The binder covered a largely hydrophobic patch on a UPF0033 domain-containing protein from Catenovulum, formed by a short loop and neighboring helices and edged with charged side chains. Every structure here was predicted, and every statement about binding was inferred from those models, with nothing measured.

Target sequence: MRFSLDSTGQMCPMPLLNLKLLLKNCKTGDTIEQSITDKTSLKDIPAWLENKGHQVEIIEKSDGTYLIKSLIL

Starting 87-residue minibinder: SILEEISQIILFLLVMFEDEEQEKYVRYLKEQFEELMKNKKDKGDLLKLAKELKKILEEIIHRVGGVDKEIAFRLLNKVENIIKILQ

Modelled complex:
Amino acid sequence: MRFSLDSTGQMCPMPLLNLKLLLKNCKTGDTIEQSITDKTSLKDIPAWLENKGHQVEIIEKSDGTYLIKSLIL
Amino acid sequence: SILEEISQIILFLLVMFEDEEQEKYVRYLKEQFEELMKNKKDKGDLLKLAKELKKILEEIIHRVGGVDKEIAFRLLNKVENIIKILQ
């Protein structure tokens, strides 16, 4: 499935904690698109996802928000 | 704010202790915090809660690595500051 998570305006560690809660409902092959504005989370979330073996892509939007796209493996 | 930071620490610990025996104790602390929020926020009761959260954070730092460990250190620093303020 595709999941969406809006974490814009949240500060570290809230975006990562909410991502972890969503991951409990995910299976291999699922994707998550998470929107963030917090720069600490921009570093922490990809690092955490990659350490867990997931693929991650970061897209910077023109409005200064970031979209973290992950493939759950 | 102190209250927001306490909420963040509690959520972090609930996530880290999911499906473990310690989750029950953290849920108990969450209930105590919610009671403090509903009633008169006694500085002494809030200090007791912060000290319990600090103790649990100190334990979990030794169990986790990577980003989780970095977050635990940041939260430990926050709770130490909360304790200073409330003392």

Initially, the binder's helix 1 lay across the target's Met14, Leu17, Lys20 and Leu21, while helix 4 covered Pro13, Leu16, Asp44, Ala47 and Trp48. A script chose the changes, always building on the best design so far.

The first design combined V67I and E70Q in helix 4. Val67 had packed against the target's Asp44, Ala47 and Trp48, and Glu70 had sat near the like-charged Asp44. The pair was predicted to weaken binding greatly, leaving no reliable model of the complex. Isoleucine may have crowded the site, outweighing any relief of repulsion, but neither change was tested alone.

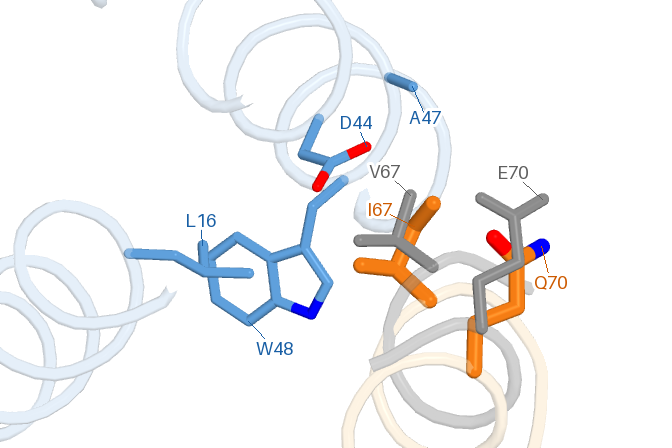
V67I and E70Q near Leu16, Asp44, Ala47 and Trp48, with old side chains gray, new ones orange and target residues blue. Throughout, dashed lines are the polar contacts of just the one model drawn; some don't hold up in repeat predictions, and the text doesn't count them.

L75Q and K78M replaced helix 4 residues that had only grazed the target's Pro13 and Cys12, respectively. This was a better predicted binder and became the best design so far. Gln75 still brushed Pro13, and Met78 had no lasting contact. The binder's Gln8 gained Pro13, while Glu18 lost its salt bridge to the target's Lys24 and Val67 left Ala47. These contacts did not clearly explain the gain.

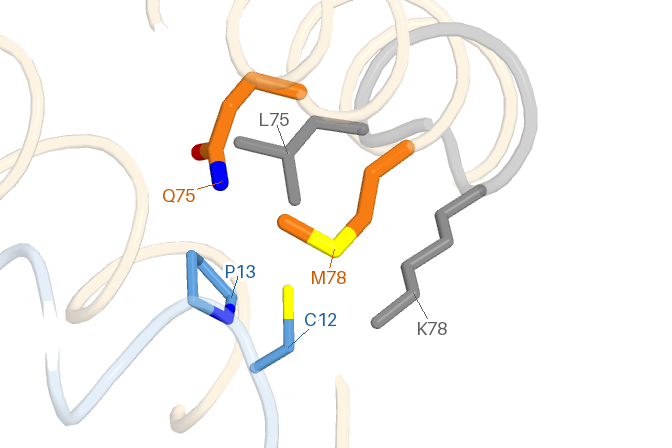
L75Q and K78M beside the target's Cys12 and Pro13.

Next came I9R and R74T. Ile9, in helix 1, had made no regular target contact, and Arg74, originally salt-bridged to the target's Asp44, now only skimmed it and Cys12. Predicted binding weakened sharply. No dependable pose emerged to show why.

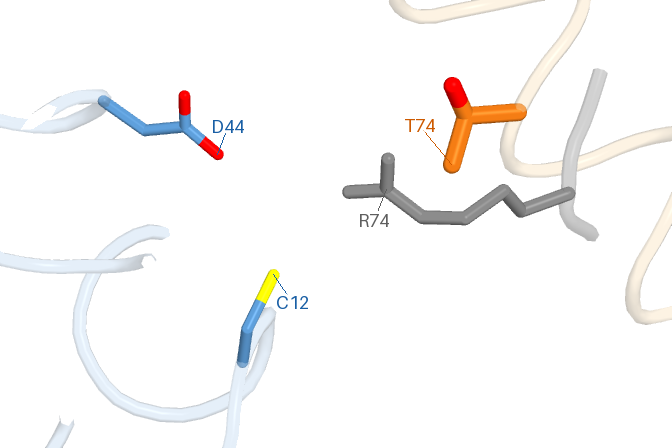
R74T near the target's Cys12 and Asp44, with the variant overlaid on the earlier pose.

R74T was then paired with Q8N, removing the same light arginine contacts and shortening a helix 1 glutamine that rested on the target's Pro13 and Met14. The result was a much poorer predicted binder. Its placement was uncertain, and the loss could not be assigned to either change.

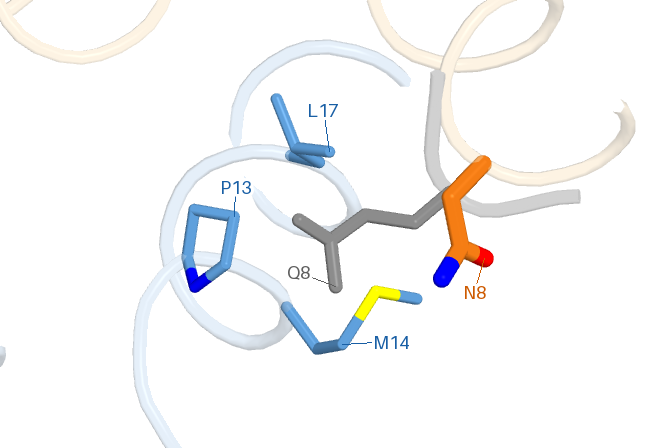
Q8N with the target's Pro13, Met14 and Leu17.

Q8N and I9R together altered that glutamine and its noncontacting neighbor. They were predicted to weaken binding. The pose shifted, with Asn8 keeping only Pro13 and Arg9 hydrogen bonding to the backbone of the target's Cys12. Helix 1 gained some packing, but Phe12 left the target's Leu17, Val67 left Asp44, and Asp68 lost its salt bridge to Lys20. Those losses may have outweighed the gains.

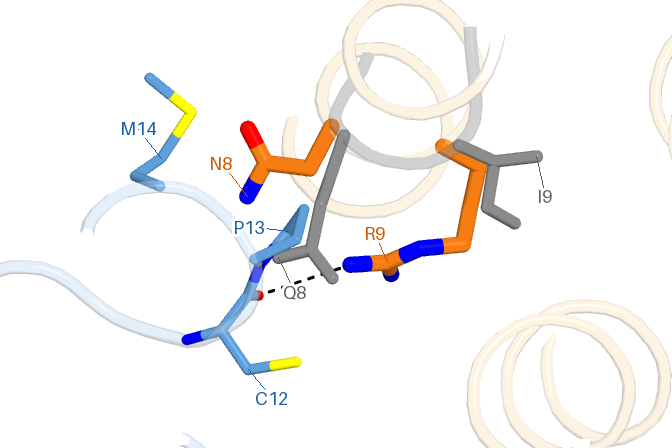
Q8N and I9R near the target's Cys12, Pro13 and Met14, with the old binder overlaid on the new pose.

E18D, in a loop, and V26A, in helix 2, shortened two residues with no persistent hold on the target. This design was a poorer predicted binder. Neither replacement made contact, so any cause was probably indirect, perhaps looser packing within the binder.

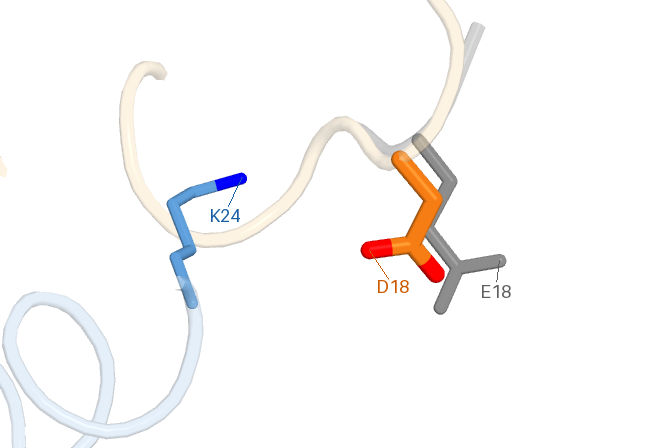
E18D and the target's Lys24.

Another design joined Q8N, at the contact with the target's Pro13 and Met14, to Y28E, at a helix 2 position off the interface. A large weakening of binding was predicted. The complex could not be modelled with confidence; trading an aromatic ring for a charge might have unsettled the binder's fold.

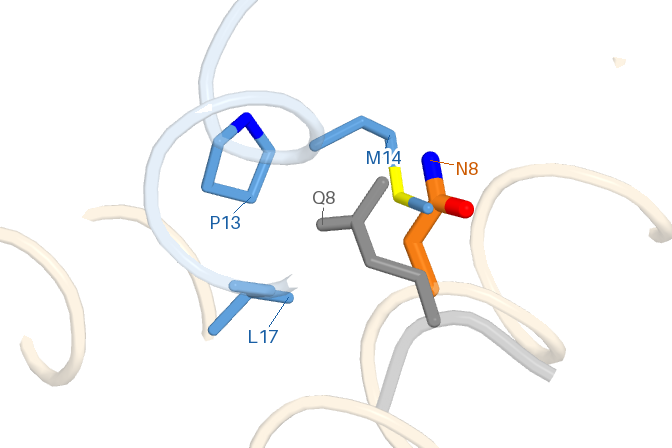
Q8N alongside the target's Pro13, Met14 and Leu17.

E5M and R74T changed a noncontacting helix 1 glutamate and the arginine brushing the target's Cys12 and Asp44. They were predicted to strengthen binding, and both were carried forward. Neither Met5 nor Thr74 held a contact, leaving the gain unexplained. Arg74 was evidently dispensable here, although both earlier designs with R74T had fared badly.

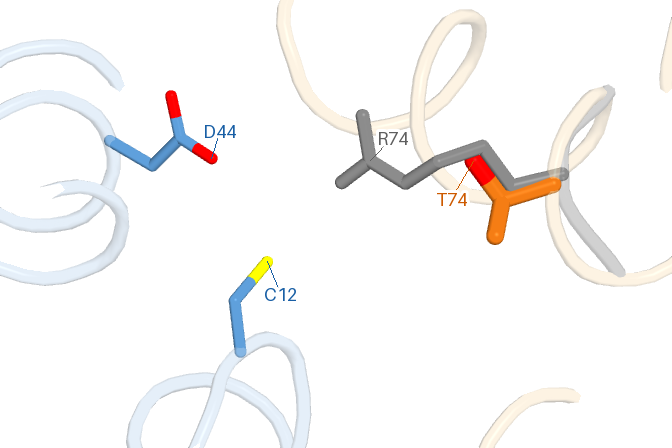
R74T beside the target's Cys12 and Asp44.

On that background, I9R was tried with I61V in helix 3. Neither isoleucine had engaged the target. A better predicted binder resulted, and it became the best design so far. The pose moved, bringing Arg9 lightly against the target's Cys12 and Pro13, while Val61 stayed off the interface. The binder's Phe12 gained Pro13, and Val15 gained Leu17 plus a hydrogen bond from its backbone to Lys20. Meanwhile, Gln8 left Pro13, Leu11 left Leu17 and Val67 left Asp44. The reseating of helix 1 may have helped, though I9R had not improved designs with other partners.

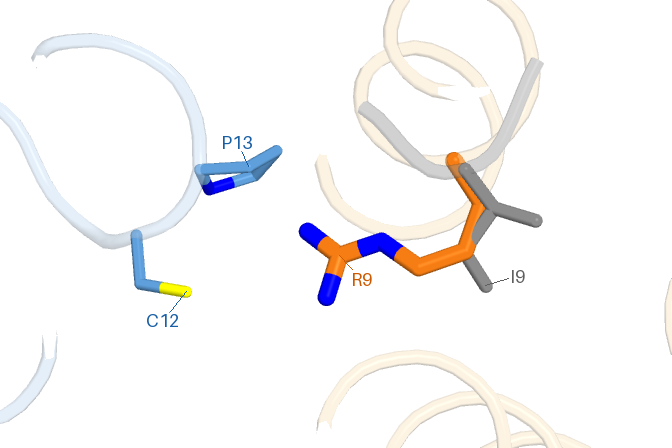
I9R near the target's Cys12 and Pro13, with the old binder overlaid on the new pose.

Q8N was next combined with K43R. Gln8 now packed only on the target's Met14, and Lys43, in helix 3, had no stable contact. The pair was predicted to weaken binding. Asn8 touched both Pro13 and Met14, Arg43 remained uninvolved, and the binder's Glu18 regained its salt bridge to Lys24. The added contacts offered no explanation for the decline.

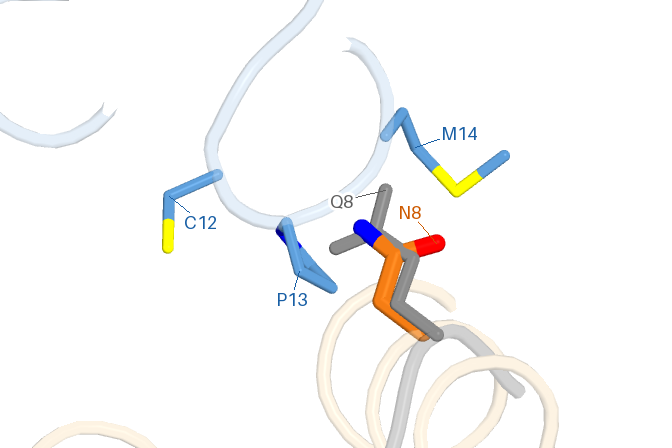
Q8N with the target's Cys12, Pro13 and Met14.

L11M replaced a helix 1 leucine lying on the target's Met14, and L49I a helix 3 leucine outside the interface. Predicted binding was essentially unchanged, so neither was kept. Met11 merely grazed the target's Leu17, and Ile49 made no contact, suggesting that close packing from position 11 was not essential.

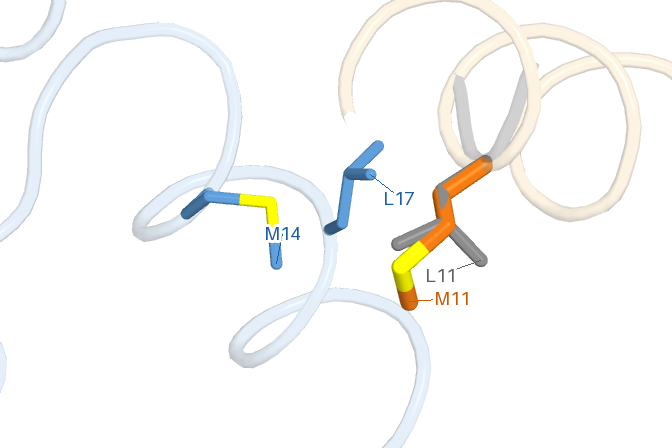
L11M near the target's Met14 and Leu17.

Q8N and I56G altered the glutamine on the target's Met14 and a helix 3 isoleucine clear of the target. This was a far poorer predicted binder, with no trustworthy pose. Glycine removes a side chain and favors helices poorly, so damage to the binder's fold was a plausible cause.

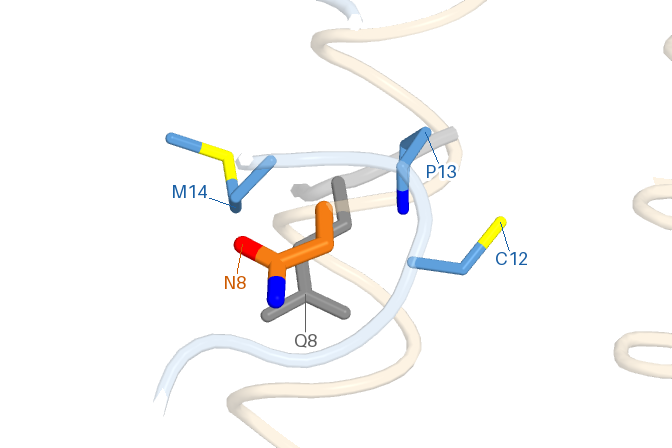
Q8N beside the target's Cys12, Pro13 and Met14.

Q75F and M78F put aromatic rings in helix 4, where Gln75 had come to pack on the target's Pro13 and Met78 on Cys12. Binding was predicted to weaken substantially. No convincing arrangement was found, perhaps because two rigid rings could not fit against the loop as the flexible side chains had.

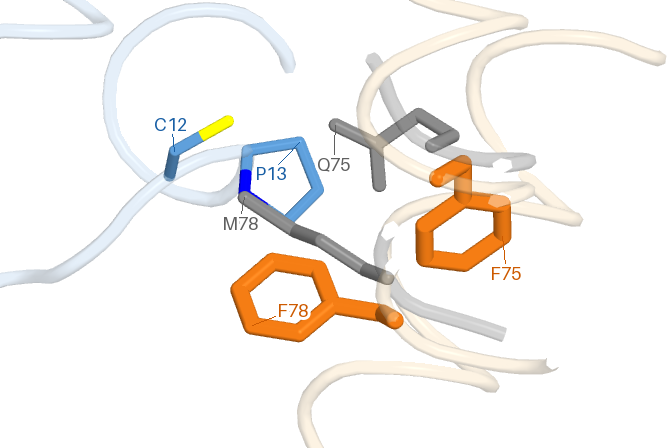
Q75F and M78F near the target's Cys12 and Pro13, with the variant overlaid on the earlier pose.

R9H came with K55E. Arg9 had lightly touched the target's Cys12 and Pro13, while Lys55, in helix 3, had no regular contact. Together they made a much poorer predicted binder. His9 brushed only Pro13, Glu55 stayed off the target, and the binder's Met16 lost its packing on Leu17. That lost hydrophobic contact may have mattered, as might the reduced positive charge.

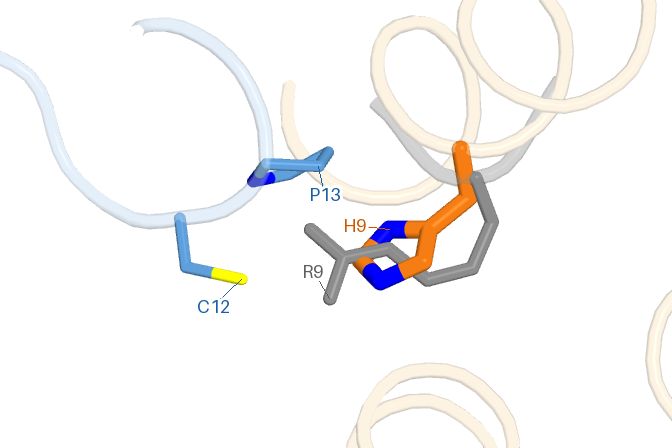
R9H beside the target's Cys12 and Pro13.

Q8N, at the contact with the target's Met14, was also tried with K69R, at a noncontacting helix 4 position. Predicted binding stayed about level, and the pair was not adopted. Asn8 kept Met14 and Arg69 made no contact, so the shorter amide appeared tolerable here.

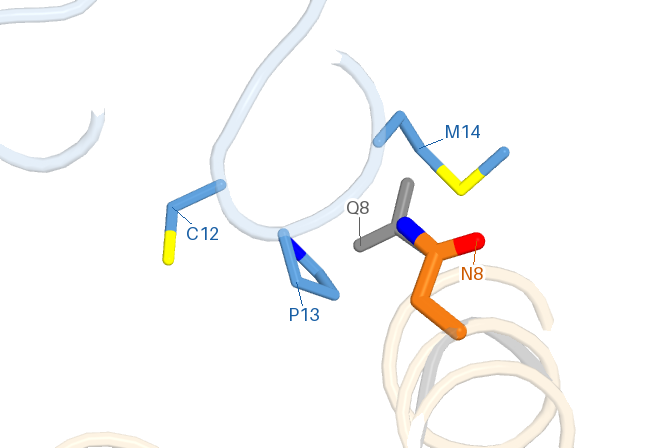
Q8N near the target's Cys12, Pro13 and Met14.

Q8N and L11M changed two helix 1 residues that both packed on the target's Met14. The design was a comparable predicted binder and did not displace the best design so far. Asn8 packed on Pro13 and Met14, while Met11 skimmed Met14 and Leu17, again suggesting some latitude at this edge.

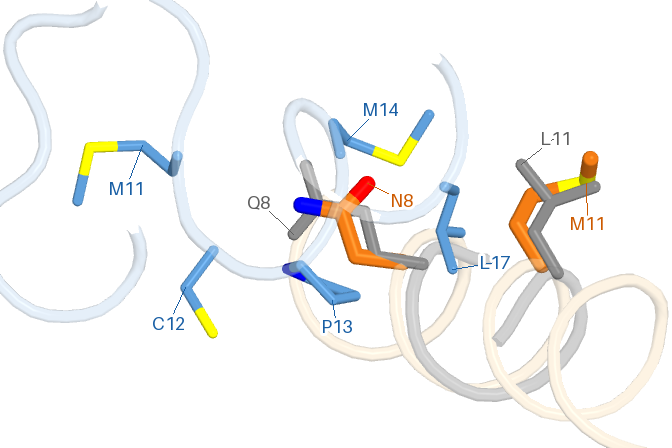
Q8N and L11M with the target's Met11, Cys12, Pro13, Met14 and Leu17.

The best design overall carried E5M, I9R, I61V, R74T, L75Q and K78M. It was a far better predicted binder than the start, with a confidently modelled interface.

Final sequence: SILEMISQRILFLLVMFEDEEQEKYVRYLKEQFEELMKNKKDKGDLLKLAKELKKILEEIVHRVGGVDKEIAFTQLNMVENIIKILQ

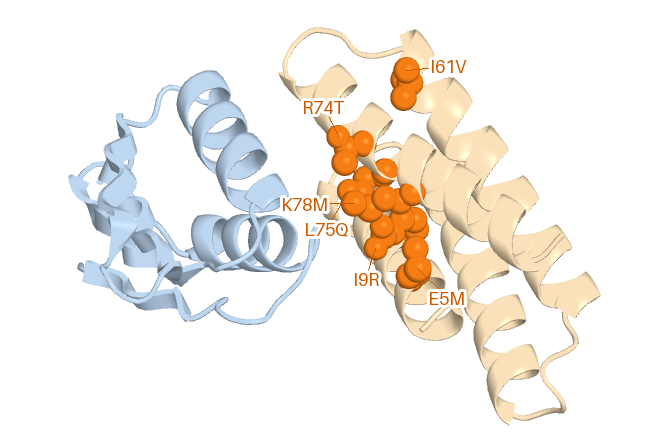
The final complex, with the target pale blue, the binder pale orange and side chains that differ from the start as orange spheres.

For this target, the predictions favored hydrophobic side chains from two helices. In helix 1, Phe12 covered the target's Pro13 and Leu17, Val15 covered Leu17 and Leu21, and Met16 reached Leu16, Leu17, Lys20 and Trp48. The backbones of Val15 and Met16 also hydrogen bonded to Lys20. In helix 4, Val67 met Ala47 and Asn51, and Ile71 met Leu16, Asp44 and Trp48. Of these binder positions, only 67 was varied, so their roles rested mainly on modelled contacts.

Around the target's Cys12 and Pro13, the models favored flexible side chains such as Arg9, Gln75 and Met78. Near Met14, position 8 accepted glutamine or sometimes asparagine, though no asparagine design improved, and position 11 accepted leucine or methionine. The original salt bridges were not needed in the best model. The predictions argued against paired aromatics at 75 and 78, V67I with E70Q, R9H with K55E, and combinations that cut down the binder's hydrophobic residues at 26, 28 or 56. Because changes always came in pairs, these preferences applied most safely to the combinations tested.